Mutational analysis of a nanobody modelled against a tRNA methyltransferase

The starting design is a 122-residue nanobody that sits against a largely helical surface of a tRNA methyltransferase from Vulcanibacillus modesticaldus, touching it through all three CDR loops and part of the framework. The target sequence may represent a single domain. All structures and binding effects described here are predicted by computation, and none is measured.

Target sequence: MNSKLNPITRKFVNQRINTITPAELINLANQYHIPLSIEEAVNIIRILRKEKINIANKHQIMRLIKKIEKVVPPKTFKKIINLLKQF

Starting nanobody: QVQLQESGGGSVQAGGSLKLSCAASGRTFSEYIMGWFRQAPGQDREFVATINGRGDADYADSVKGRFTISRDNAKNTGYLQMNSLKPEDTAVYYCAAPHSALVFAPNPPIYWGQGTQVTVSS

Co-folded model of the target and the binder:
């Protein structure tokens, strides 16, 4: 679904995604009923830390999503995609 | 819920310093990103700085090197130390915090303070 992130919200989202730790990611994911193992969270964060992320850059986000698919189980990935569609 | 209250604004001469405070209530800052934004007359509200629960900070280019964002998690208070102030820094300064659990929802709520005026005279 299409949603418009205002520039203010984008600053907070970018800060969080560029600084979030594996432990914080596990806690956040549990709030959305997406349980992650420690290994899965570490692998996701390793992907996210290889470049500075701008959530408004759709090409960058699509590429990162494809990399994340390879490090989580298919059922977990489906839940992640369903959550991201709400943006 | 988070309620935010700014304080510390005022009038200073160019080159002066001010320290703004943002007191939060309802929830602790320890897991929240918070930020400072400002709005000058006739302008859109603009980003100044953000800081996360671990102290990682980010700044607008226009204030980098002059402003320092910090937080005291035990007091649930964020700060903006403003040095080498210029007339261009004149604005109403707002602190803001989104609910972190809603960052992946469309247009998550952002909690705003009421603002504190900063006026820098030449």
């Amino acid at each position: 679904m299409n949603s418009k992130l205002n520039p203010i919200t984008r600053k907070f989202v970018n800060q969080r995604i560029n600084t979030i730790t594996p432990a914080e990611l596990i806690n956040l994911a549990n709030q959305y009923h997406i349980p992650l193992s420690i290994e899965e969270a570490v692998n996701i964060i390793r992907i996210l830390r290889k470049e500075k992320i701008n959530i408004a850059n759709k090409h960058q986000i699509m590429r990162l999503i494809k990399k994340i698919e390879k490090v989580v189980p298919p059922k977990t990935f489906k839940k992640i995609i369903n959550l991201l569609k709400q943006f | 819920q988070v309620q935010l209250q700014e304080s510390g604004g005022g009038s200073v001469q160019a080159g002066g310093s001010l320290k703004l405070s943002c007191a939060a209530s309802g929830r602790t800052f320890s897991e929240y990103i918070m930020g400072w934004f400002r709005q000058a007359p006739g302008q859109d509200r603009e980003f100044v700085a953000t800081i996360n629960g671990r102290g990682d900070a980010d700044y607008a280019d226009s204030v980098k090197g002059r402003f320092t964002i910090s937080r005291d998690n035990a007091k649930n208070t964020g700060y903006l130390q403003m040095n080498s102030l210029k007339p261009e820094d004149t604005a109403v300064y707002y602190c803001a915090a989104p609910h972190s659990a809603l960052v992946f929802a469309p247009n998550p709520p952002i909690y705003w303070g009421q603002g504190t005026q900063v006026t820098v005279s030449s």

Numbering is sequential along each chain and follows no antibody scheme. Binder Ile33, Phe37, Thr50, Ala96, Pro98 and Ile110 surround target Phe12. On one side, CDR2 makes polar contacts with target Gln15, Thr19 and Glu24, while CDR3 reaches target Val13, Leu28, Tyr32 and Phe87. Each round mutates the best design so far, called the template, and is compared with it. All mutations are in the binder.

Round 1 tests p.Ile33Leu/p.Ile110Ser. Ile33 in CDR1 lies against target Phe12, Gln15 and Arg16, and Ile110 in CDR3 also meets Phe12. The variant is less likely to bind, by the model, and has no reliable pose. Reshaping one neighbour of the target's aromatic ring while making another small and polar may loosen the packing, but the effects cannot be separated.

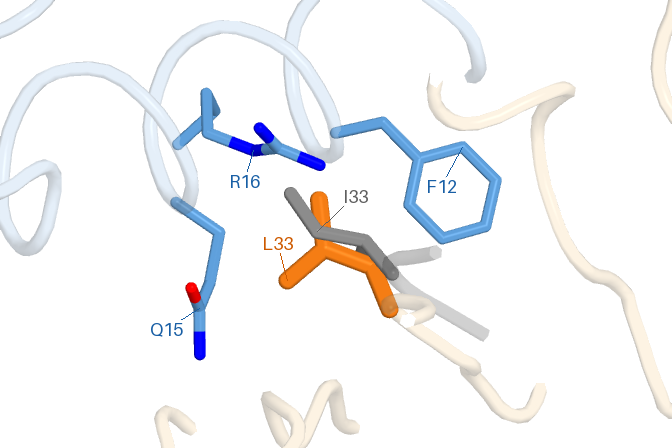
The p.Ile33Leu site beside target Phe12, Gln15 and Arg16, with the old side chain gray, the new one orange and target residues blue. Each close-up shows one of several predicted models, with close polar atoms joined by dashes; the text follows the consensus of the predictions, so the two can differ.

Round 2 introduces p.Ala57Ser/p.Val103Tyr. Ala57 in CDR2 grazes target Gln15, and Val103 in CDR3 rests on target Val13. The calculation rates the pair about level with the template, which is retained. Ser57 remains peripheral and Tyr103 only brushes target Tyr32, so the larger ring apparently finds little to use.

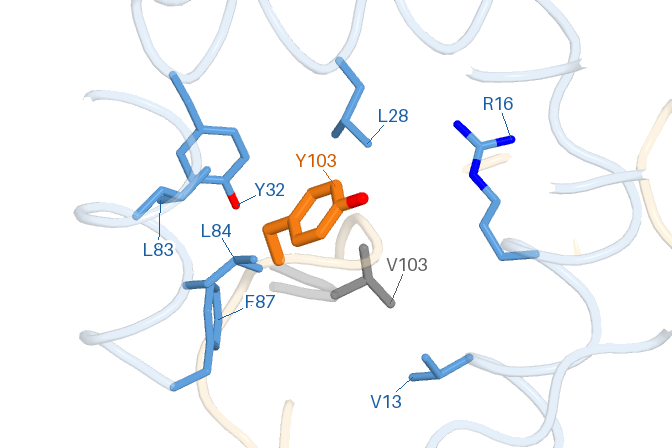
The p.Val103Tyr site with target Val13, Arg16, Leu28 and Tyr32.

Round 3 applies p.Ile33Leu/p.Phe104Ile/p.Ile110Ser, changing the same two neighbours of target Phe12 along with CDR3 Phe104, which lies on target Leu28 and Phe87. It is strongly disfavored by the calculation and yields no dependable pose. The larger loss than in round 1 suggests that short, branched isoleucine fits position 104 poorly, at least in this background.

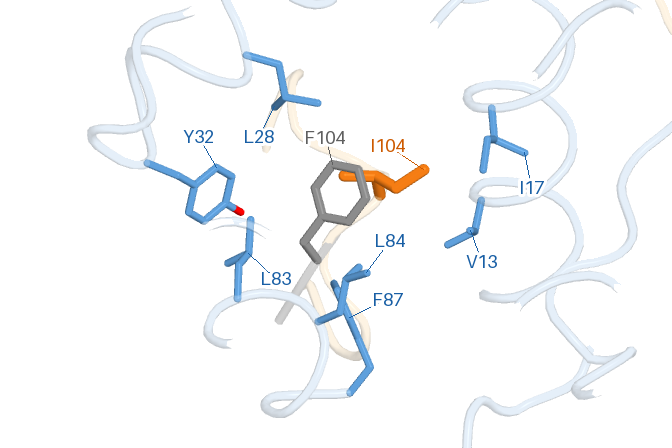
The p.Phe104Ile variant laid onto the earlier pose, near target Val13, Leu28, Tyr32 and Phe87.

Round 4 makes p.Ala101Lys/p.Ala105Ser in CDR3. The backbone of Ala101 hydrogen-bonds to target Tyr32, and Ala105 skims target Tyr32 and Phe87. This variant outperforms in silico and becomes the template. Lys101 has no persistent partner and Ser105 touches the target only lightly, so contacts do not explain the gain. Polar side chains may suit these exposed positions.

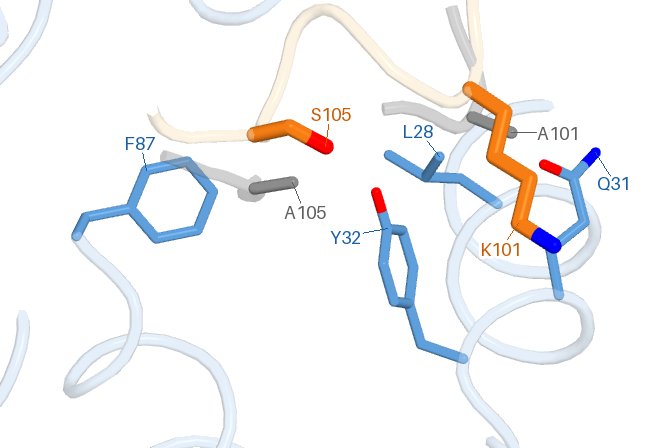
The p.Ala101Lys/p.Ala105Ser sites with target Leu28, Gln31, Tyr32 and Phe87.

In round 5, the mutations are p.Asp56Gly/p.Val103Phe. Asp56 in CDR2 forms a backbone hydrogen bond to target Gln15 and leans on target Thr19, while Val103 now contacts target Phe12 and Val13. The pair is predicted to destabilize the complex and is dropped. Phe103 reaches target Arg16, Leu28 and Tyr32, and binder Leu102 takes over the Phe12 and Val13 contacts. Gly56 keeps its backbone bond but leaves Thr19, and binder Arg54 loses its hydrogen bond to that residue. A looser CDR2 may outweigh the new packing.

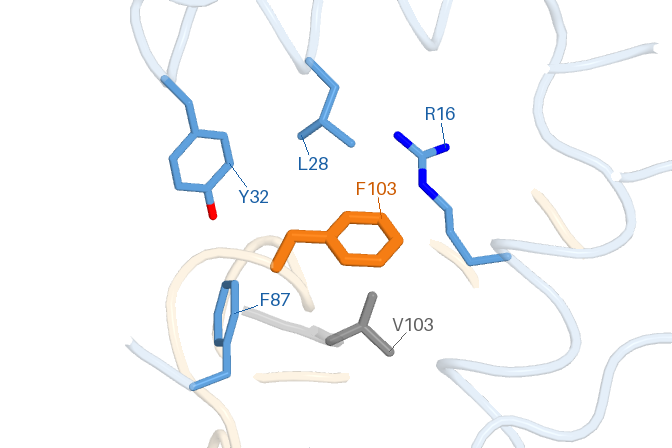
The p.Val103Phe site near target Arg16, Leu28, Tyr32 and Phe87, with the old binder laid onto the new pose.

Round 6 examines p.Ser105Val, where the serine lightly touches target Leu5, Tyr32 and Phe87. Valine is inferior by the score. It remains marginal to Tyr32 and Phe87, although binder Ile33 gains contact with target Gln15. A branched hydrophobic group probably earns little where it cannot be buried.

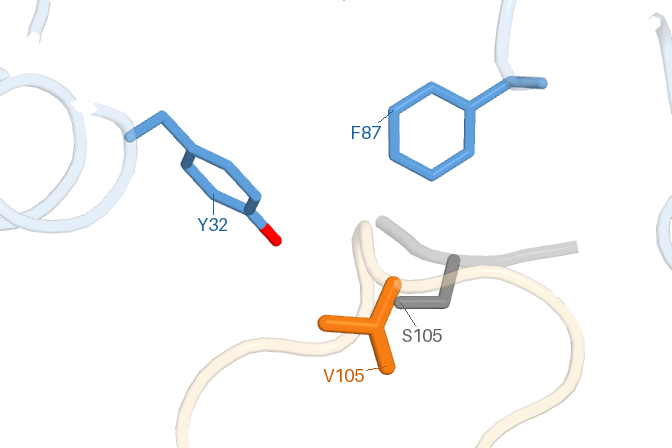
The p.Ser105Val site beside target Tyr32 and Phe87.

Round 7 turns to p.Arg54Tyr in CDR2. The arginine forms a salt bridge with target Glu24 and a hydrogen bond to the backbone of target Thr19. The variant is much less likely to bind, by the model, and its placement is uncertain. Tyrosine cannot supply the positive charge, which points to this pairing as an anchor.

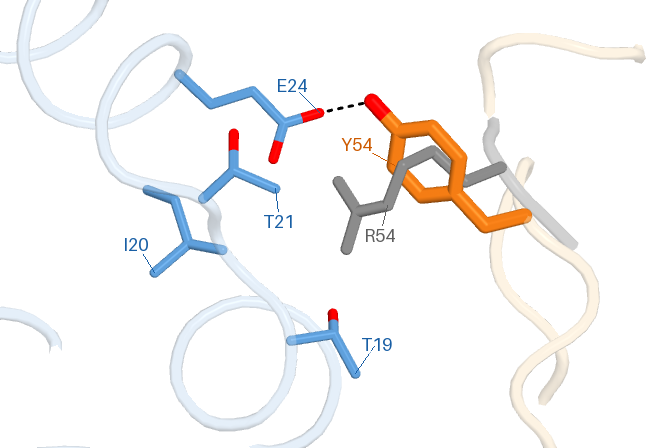
The p.Arg54Tyr site with target Thr19, Ile20, Thr21 and Glu24.

Round 8 combines p.Arg54Tyr/p.Phe104Lys, replacing both the partner of target Glu24 and the ring on target Leu28 and Phe87. The combination underperforms badly in silico, with no trustworthy pose. Lysine seems ill suited to a hydrophobic patch, but Tyr54 alone could account for the result.

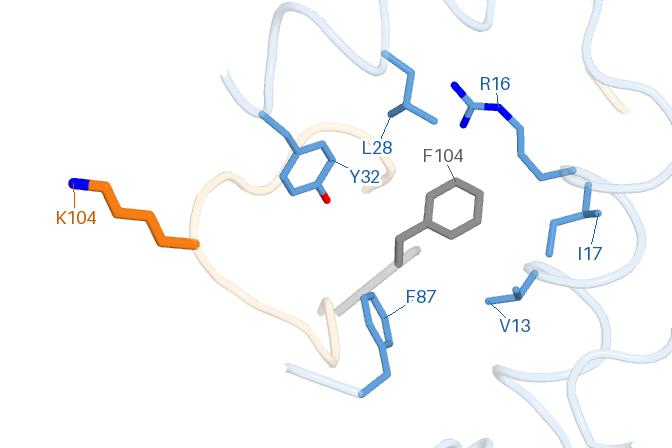
The p.Phe104Lys variant laid onto the earlier pose, near target Arg16, Leu28, Tyr32 and Phe87.

Round 9 tests p.Asp56His at the residue contacting target Gln15 and Thr19. The score is essentially unchanged, and the template stays. Histidine preserves both the backbone bond and the packing, and binder Val103 picks up target Arg16. Position 56 therefore seems not to need a negative charge.

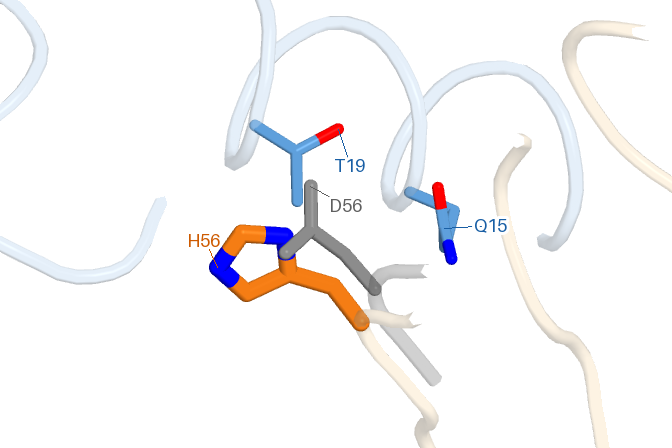
The p.Asp56His site beside target Gln15 and Thr19.

Round 10 brings p.Ile33Phe/p.Pro106Met. In this template Ile33 contacts target Phe12 and Arg16, and CDR3 Pro106 grazes target Leu5, Gln86 and Phe87. The calculation disfavors the pair. Phe33 adds target Gln15 to its contacts, while Met106 only skims Gln86. Crowding at position 33 or loss of proline's rigidity could be responsible.

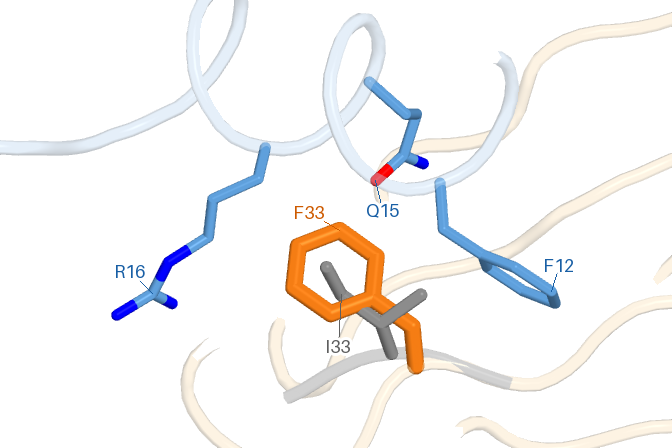
The p.Ile33Phe site with target Phe12, Gln15 and Arg16.

In round 11, p.Val103Leu replaces the valine lying on target Phe12 and Val13. The variant performs about as well as the template in silico and is not adopted. Leu103 shifts to target Arg16, and binder Phe104 loses target Phe87. As in round 2, position 103 appears able to change partners at little cost.

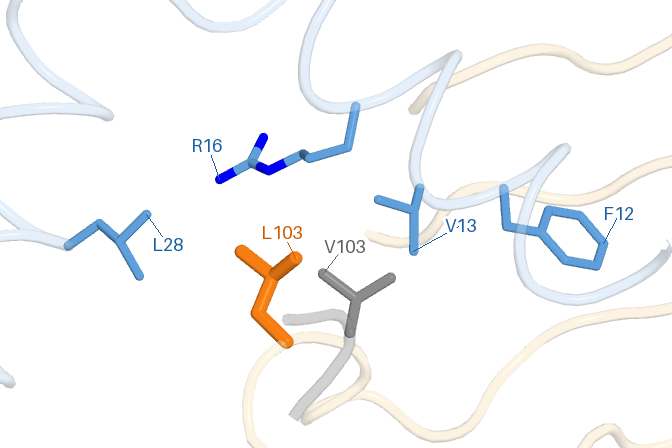
The p.Val103Leu site with target Phe12, Val13, Arg16 and Leu28.

Round 12 applies p.Lys101Phe to a residue without a stable target contact. The mutation is predicted to destabilize the complex. Phe101 only brushes target Arg16, and binder Ala96 loses contact with target Phe12. The ring probably stays exposed and may disturb the loop.

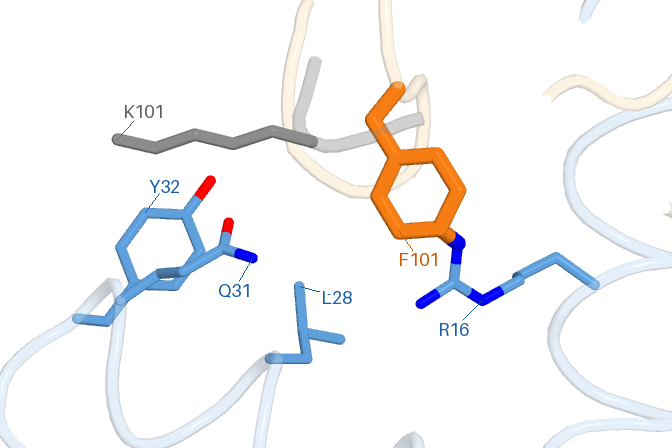
The p.Lys101Phe site near target Arg16, Leu28, Gln31 and Tyr32.

Round 13 alters CDR3 with p.His99Arg/p.Ser100Ala/p.Phe104Met. His99 and Ser100 have no lasting target contacts, whereas Phe104 covers target Leu28 and Phe87. The variant is superior by the score and is carried forward. Arg99 remains unengaged, but the Ala100 backbone hydrogen-bonds to target Arg16, which binder Val103 also contacts. Met104 lies on target Val13, Arg16 and Leu28 and makes a backbone hydrogen bond to target Tyr32. Flexible, nonpolar methionine may let the loop settle in a way isoleucine and lysine do not, though no single mutation can be credited.

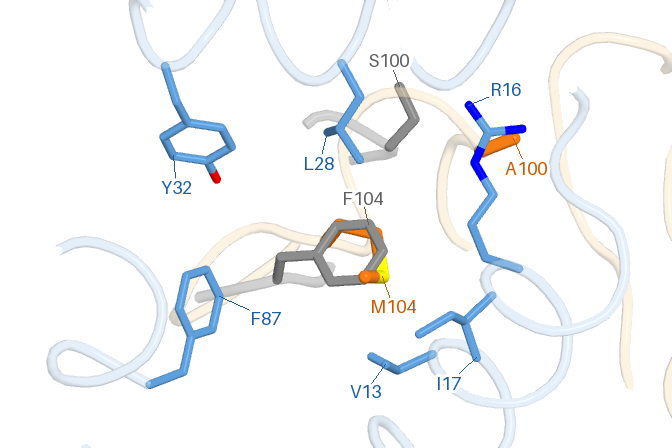
The p.Ser100Ala/p.Phe104Met sites with target Val13, Arg16, Leu28 and Tyr32.

Round 14 makes p.Met34Ile in CDR1, at a residue that scarcely reaches target Phe12. The variant is more likely to bind, by the model, and becomes the template. Ile34 is equally marginal, so contacts offer no explanation. This position usually faces the nanobody core, and the effect may be indirect.

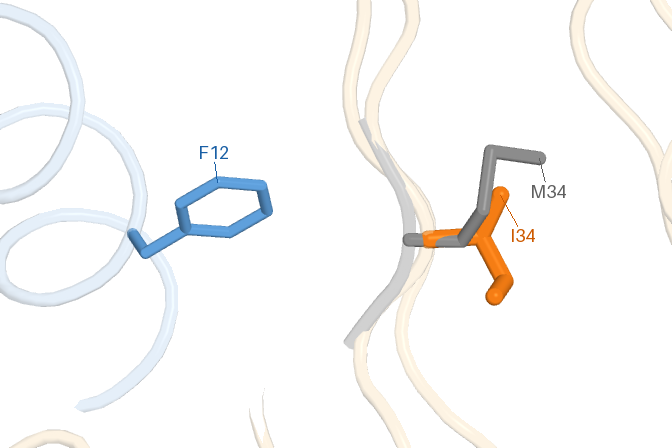
The p.Met34Ile site near target Phe12.

Round 15 tests p.Ile51Asn/p.Arg54Asn/p.Ala100Trp. Ile51 in CDR2 grazes target Gln15, Arg54 holds target Thr19 and Glu24, and Ala100 packs against and hydrogen-bonds to target Arg16. The set is heavily disfavored by the calculation. Asn51 stays peripheral and Asn54 has no stable partner. Trp100 spreads over target Phe12, Val13 and Arg16 without the backbone bond, while binder Thr50, Met104 and Ile110 each lose a contact. The missing salt bridge is a plausible cause, consistent with round 7, and tryptophan's bulk may contribute.

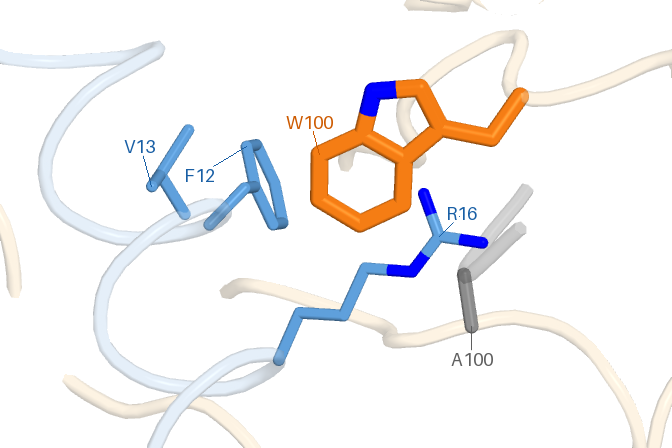
The p.Ala100Trp site near target Phe12, Val13 and Arg16, with the old binder laid onto the new pose.

Round 16 introduces p.Asp58Phe/p.Pro109Lys. Asp58 in CDR2 forms a salt bridge with target Lys52, and Pro109 in CDR3 has no consistent contact. The pair is predicted to stabilize the complex and is adopted. Phe58 lies across target Gln15, Asn18, Thr19 and Lys52, while Lys109 remains free. Binder Asn52 gains target Gln15, and binder Met104 loses target Val13. Broad ring packing may be worth more than an exposed ion pair, although Lys109 could also matter.

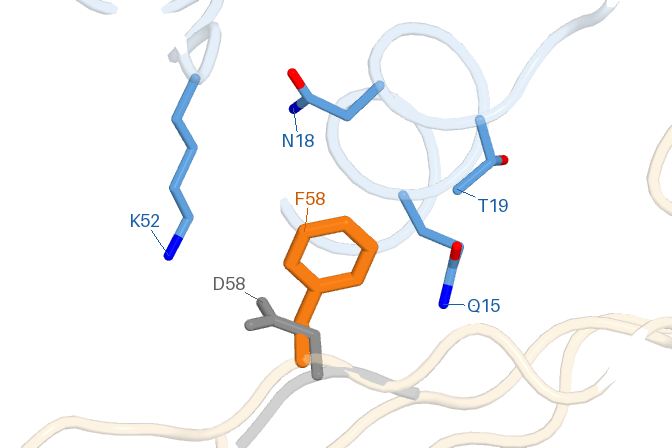
The p.Asp58Phe site with target Gln15, Asn18, Thr19 and Lys52.

Round 17 applies p.Pro98Arg/p.Ala100Met/p.Ile110Tyr. In CDR3, Pro98 rests on target Phe12, Ala100 bonds to target Arg16, and Ile110 contacts target Thr9 and Phe12. The variant is far inferior by the score and cannot be placed reliably. Three larger side chains, one of them charged, probably overfill the space around Phe12.

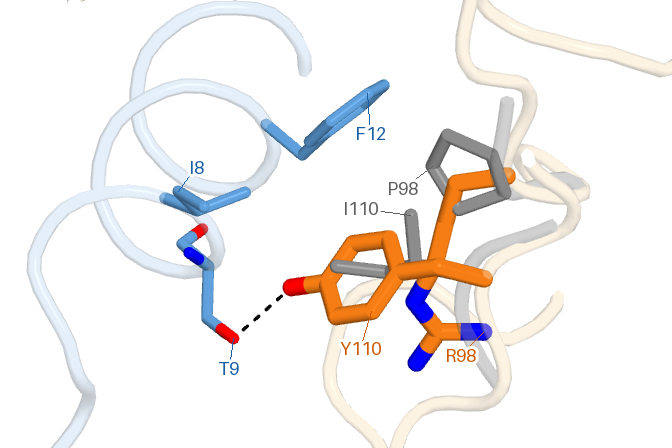
The p.Pro98Arg/p.Ile110Tyr sites with target Ile8, Thr9 and Phe12.

Round 18 examines p.Ile33Asn, where isoleucine now touches target Phe12 and Gln15. Asparagine markedly underperforms in silico and leaves the pose unresolved. A polar amide likely covers the aromatic ring poorly. Since the Leu33 and Phe33 variants also lose ground, albeit with other mutations present, shape may matter alongside hydrophobicity.

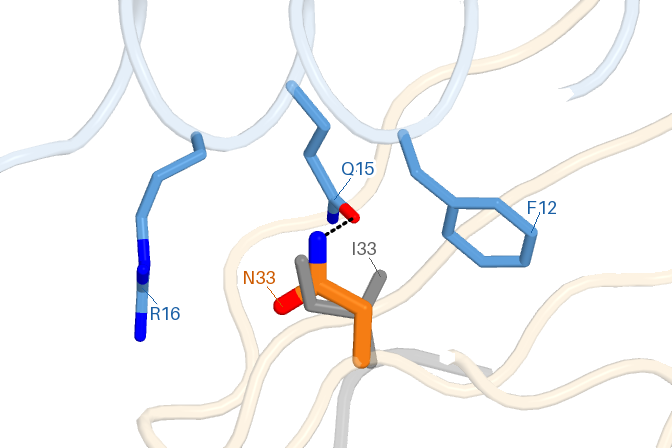
The p.Ile33Asn site beside target Phe12, Gln15 and Arg16.

Round 19 makes p.Lys101Leu/p.Ile110Tyr. Lys101 now skims target Arg16, Leu28 and Gln31, and Ile110 lies on target Thr9 and Phe12. The pair is predicted to destabilize the complex substantially. Leu101 only brushes Gln31. Tyr110 adds packing on target Ile8 and a hydrogen bond to Thr9, and binder Met104 gains packing on target Tyr32 and Phe87. However, binder Ala96 loses Phe12, and binder Ala100 and Val103 lose Arg16. Either mutation may displace CDR3, trading central contacts for peripheral ones.

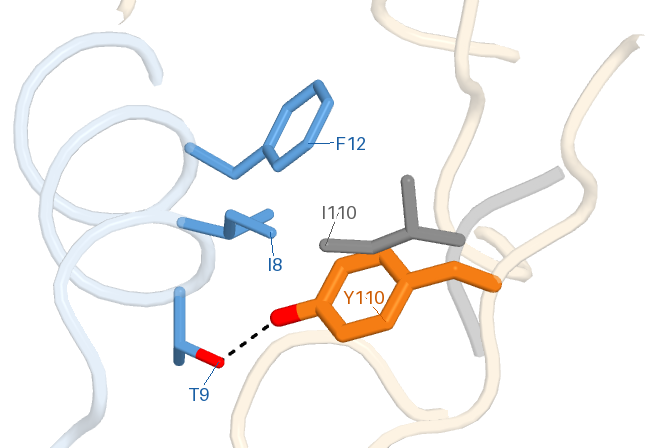
The p.Ile110Tyr site with target Ile8, Thr9 and Phe12.

The best design overall is the round 16 template, carrying p.Met34Ile/p.Asp58Phe/p.His99Arg/p.Ser100Ala/p.Ala101Lys/p.Phe104Met/p.Ala105Ser/p.Pro109Lys. It is far superior to the starting design by the score, and its interface is predicted with confidence.

Final nanobody: QVQLQESGGGSVQAGGSLKLSCAASGRTFSEYIIGWFRQAPGQDREFVATINGRGDAFYADSVKGRFTISRDNAKNTGYLQMNSLKPEDTAVYYCAAPRAKLVMSPNPKIYWGQGTQVTVSS

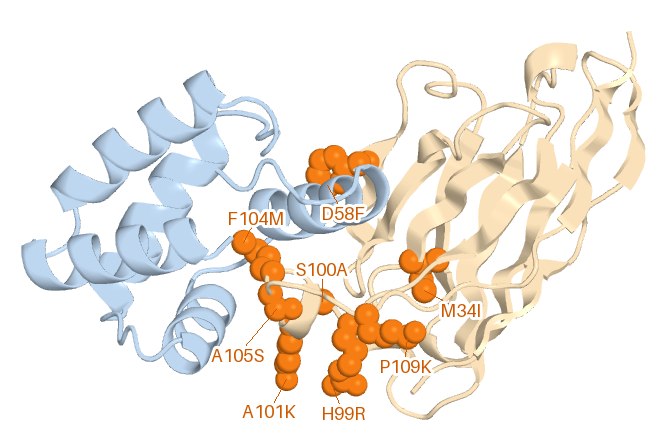
The whole final complex, with the target pale blue, the binder pale orange and side chains that differ from the start as orange spheres.

The predictions favor a close-fitting, mostly nonpolar pocket for target Phe12, lined by binder Ile33, Phe37, Thr50, Ala96, Pro98, Val103 and Ile110, with framework Phe47 and Trp112 covering target Lys11 and Ile8. In CDR2 they favor arginine at 54 for target Glu24 and Thr19, a side chain at 56 that reaches Thr19, and an aromatic ring at 58. In CDR3 they favor a small residue at 100 whose backbone meets target Arg16, methionine at 104 against target Leu28, and polar residues at 101 and 105. Position 103 is comparatively tolerant. Support for positions 56, 58, 100 and 104 rests largely on combined mutations, and the benefit of Ile34 is unexplained. By these calculations, a binder should avoid losing the charge at 54, placing polar or bulkier residues around target Phe12, and adding hydrophobic side chains where the target cannot bury them.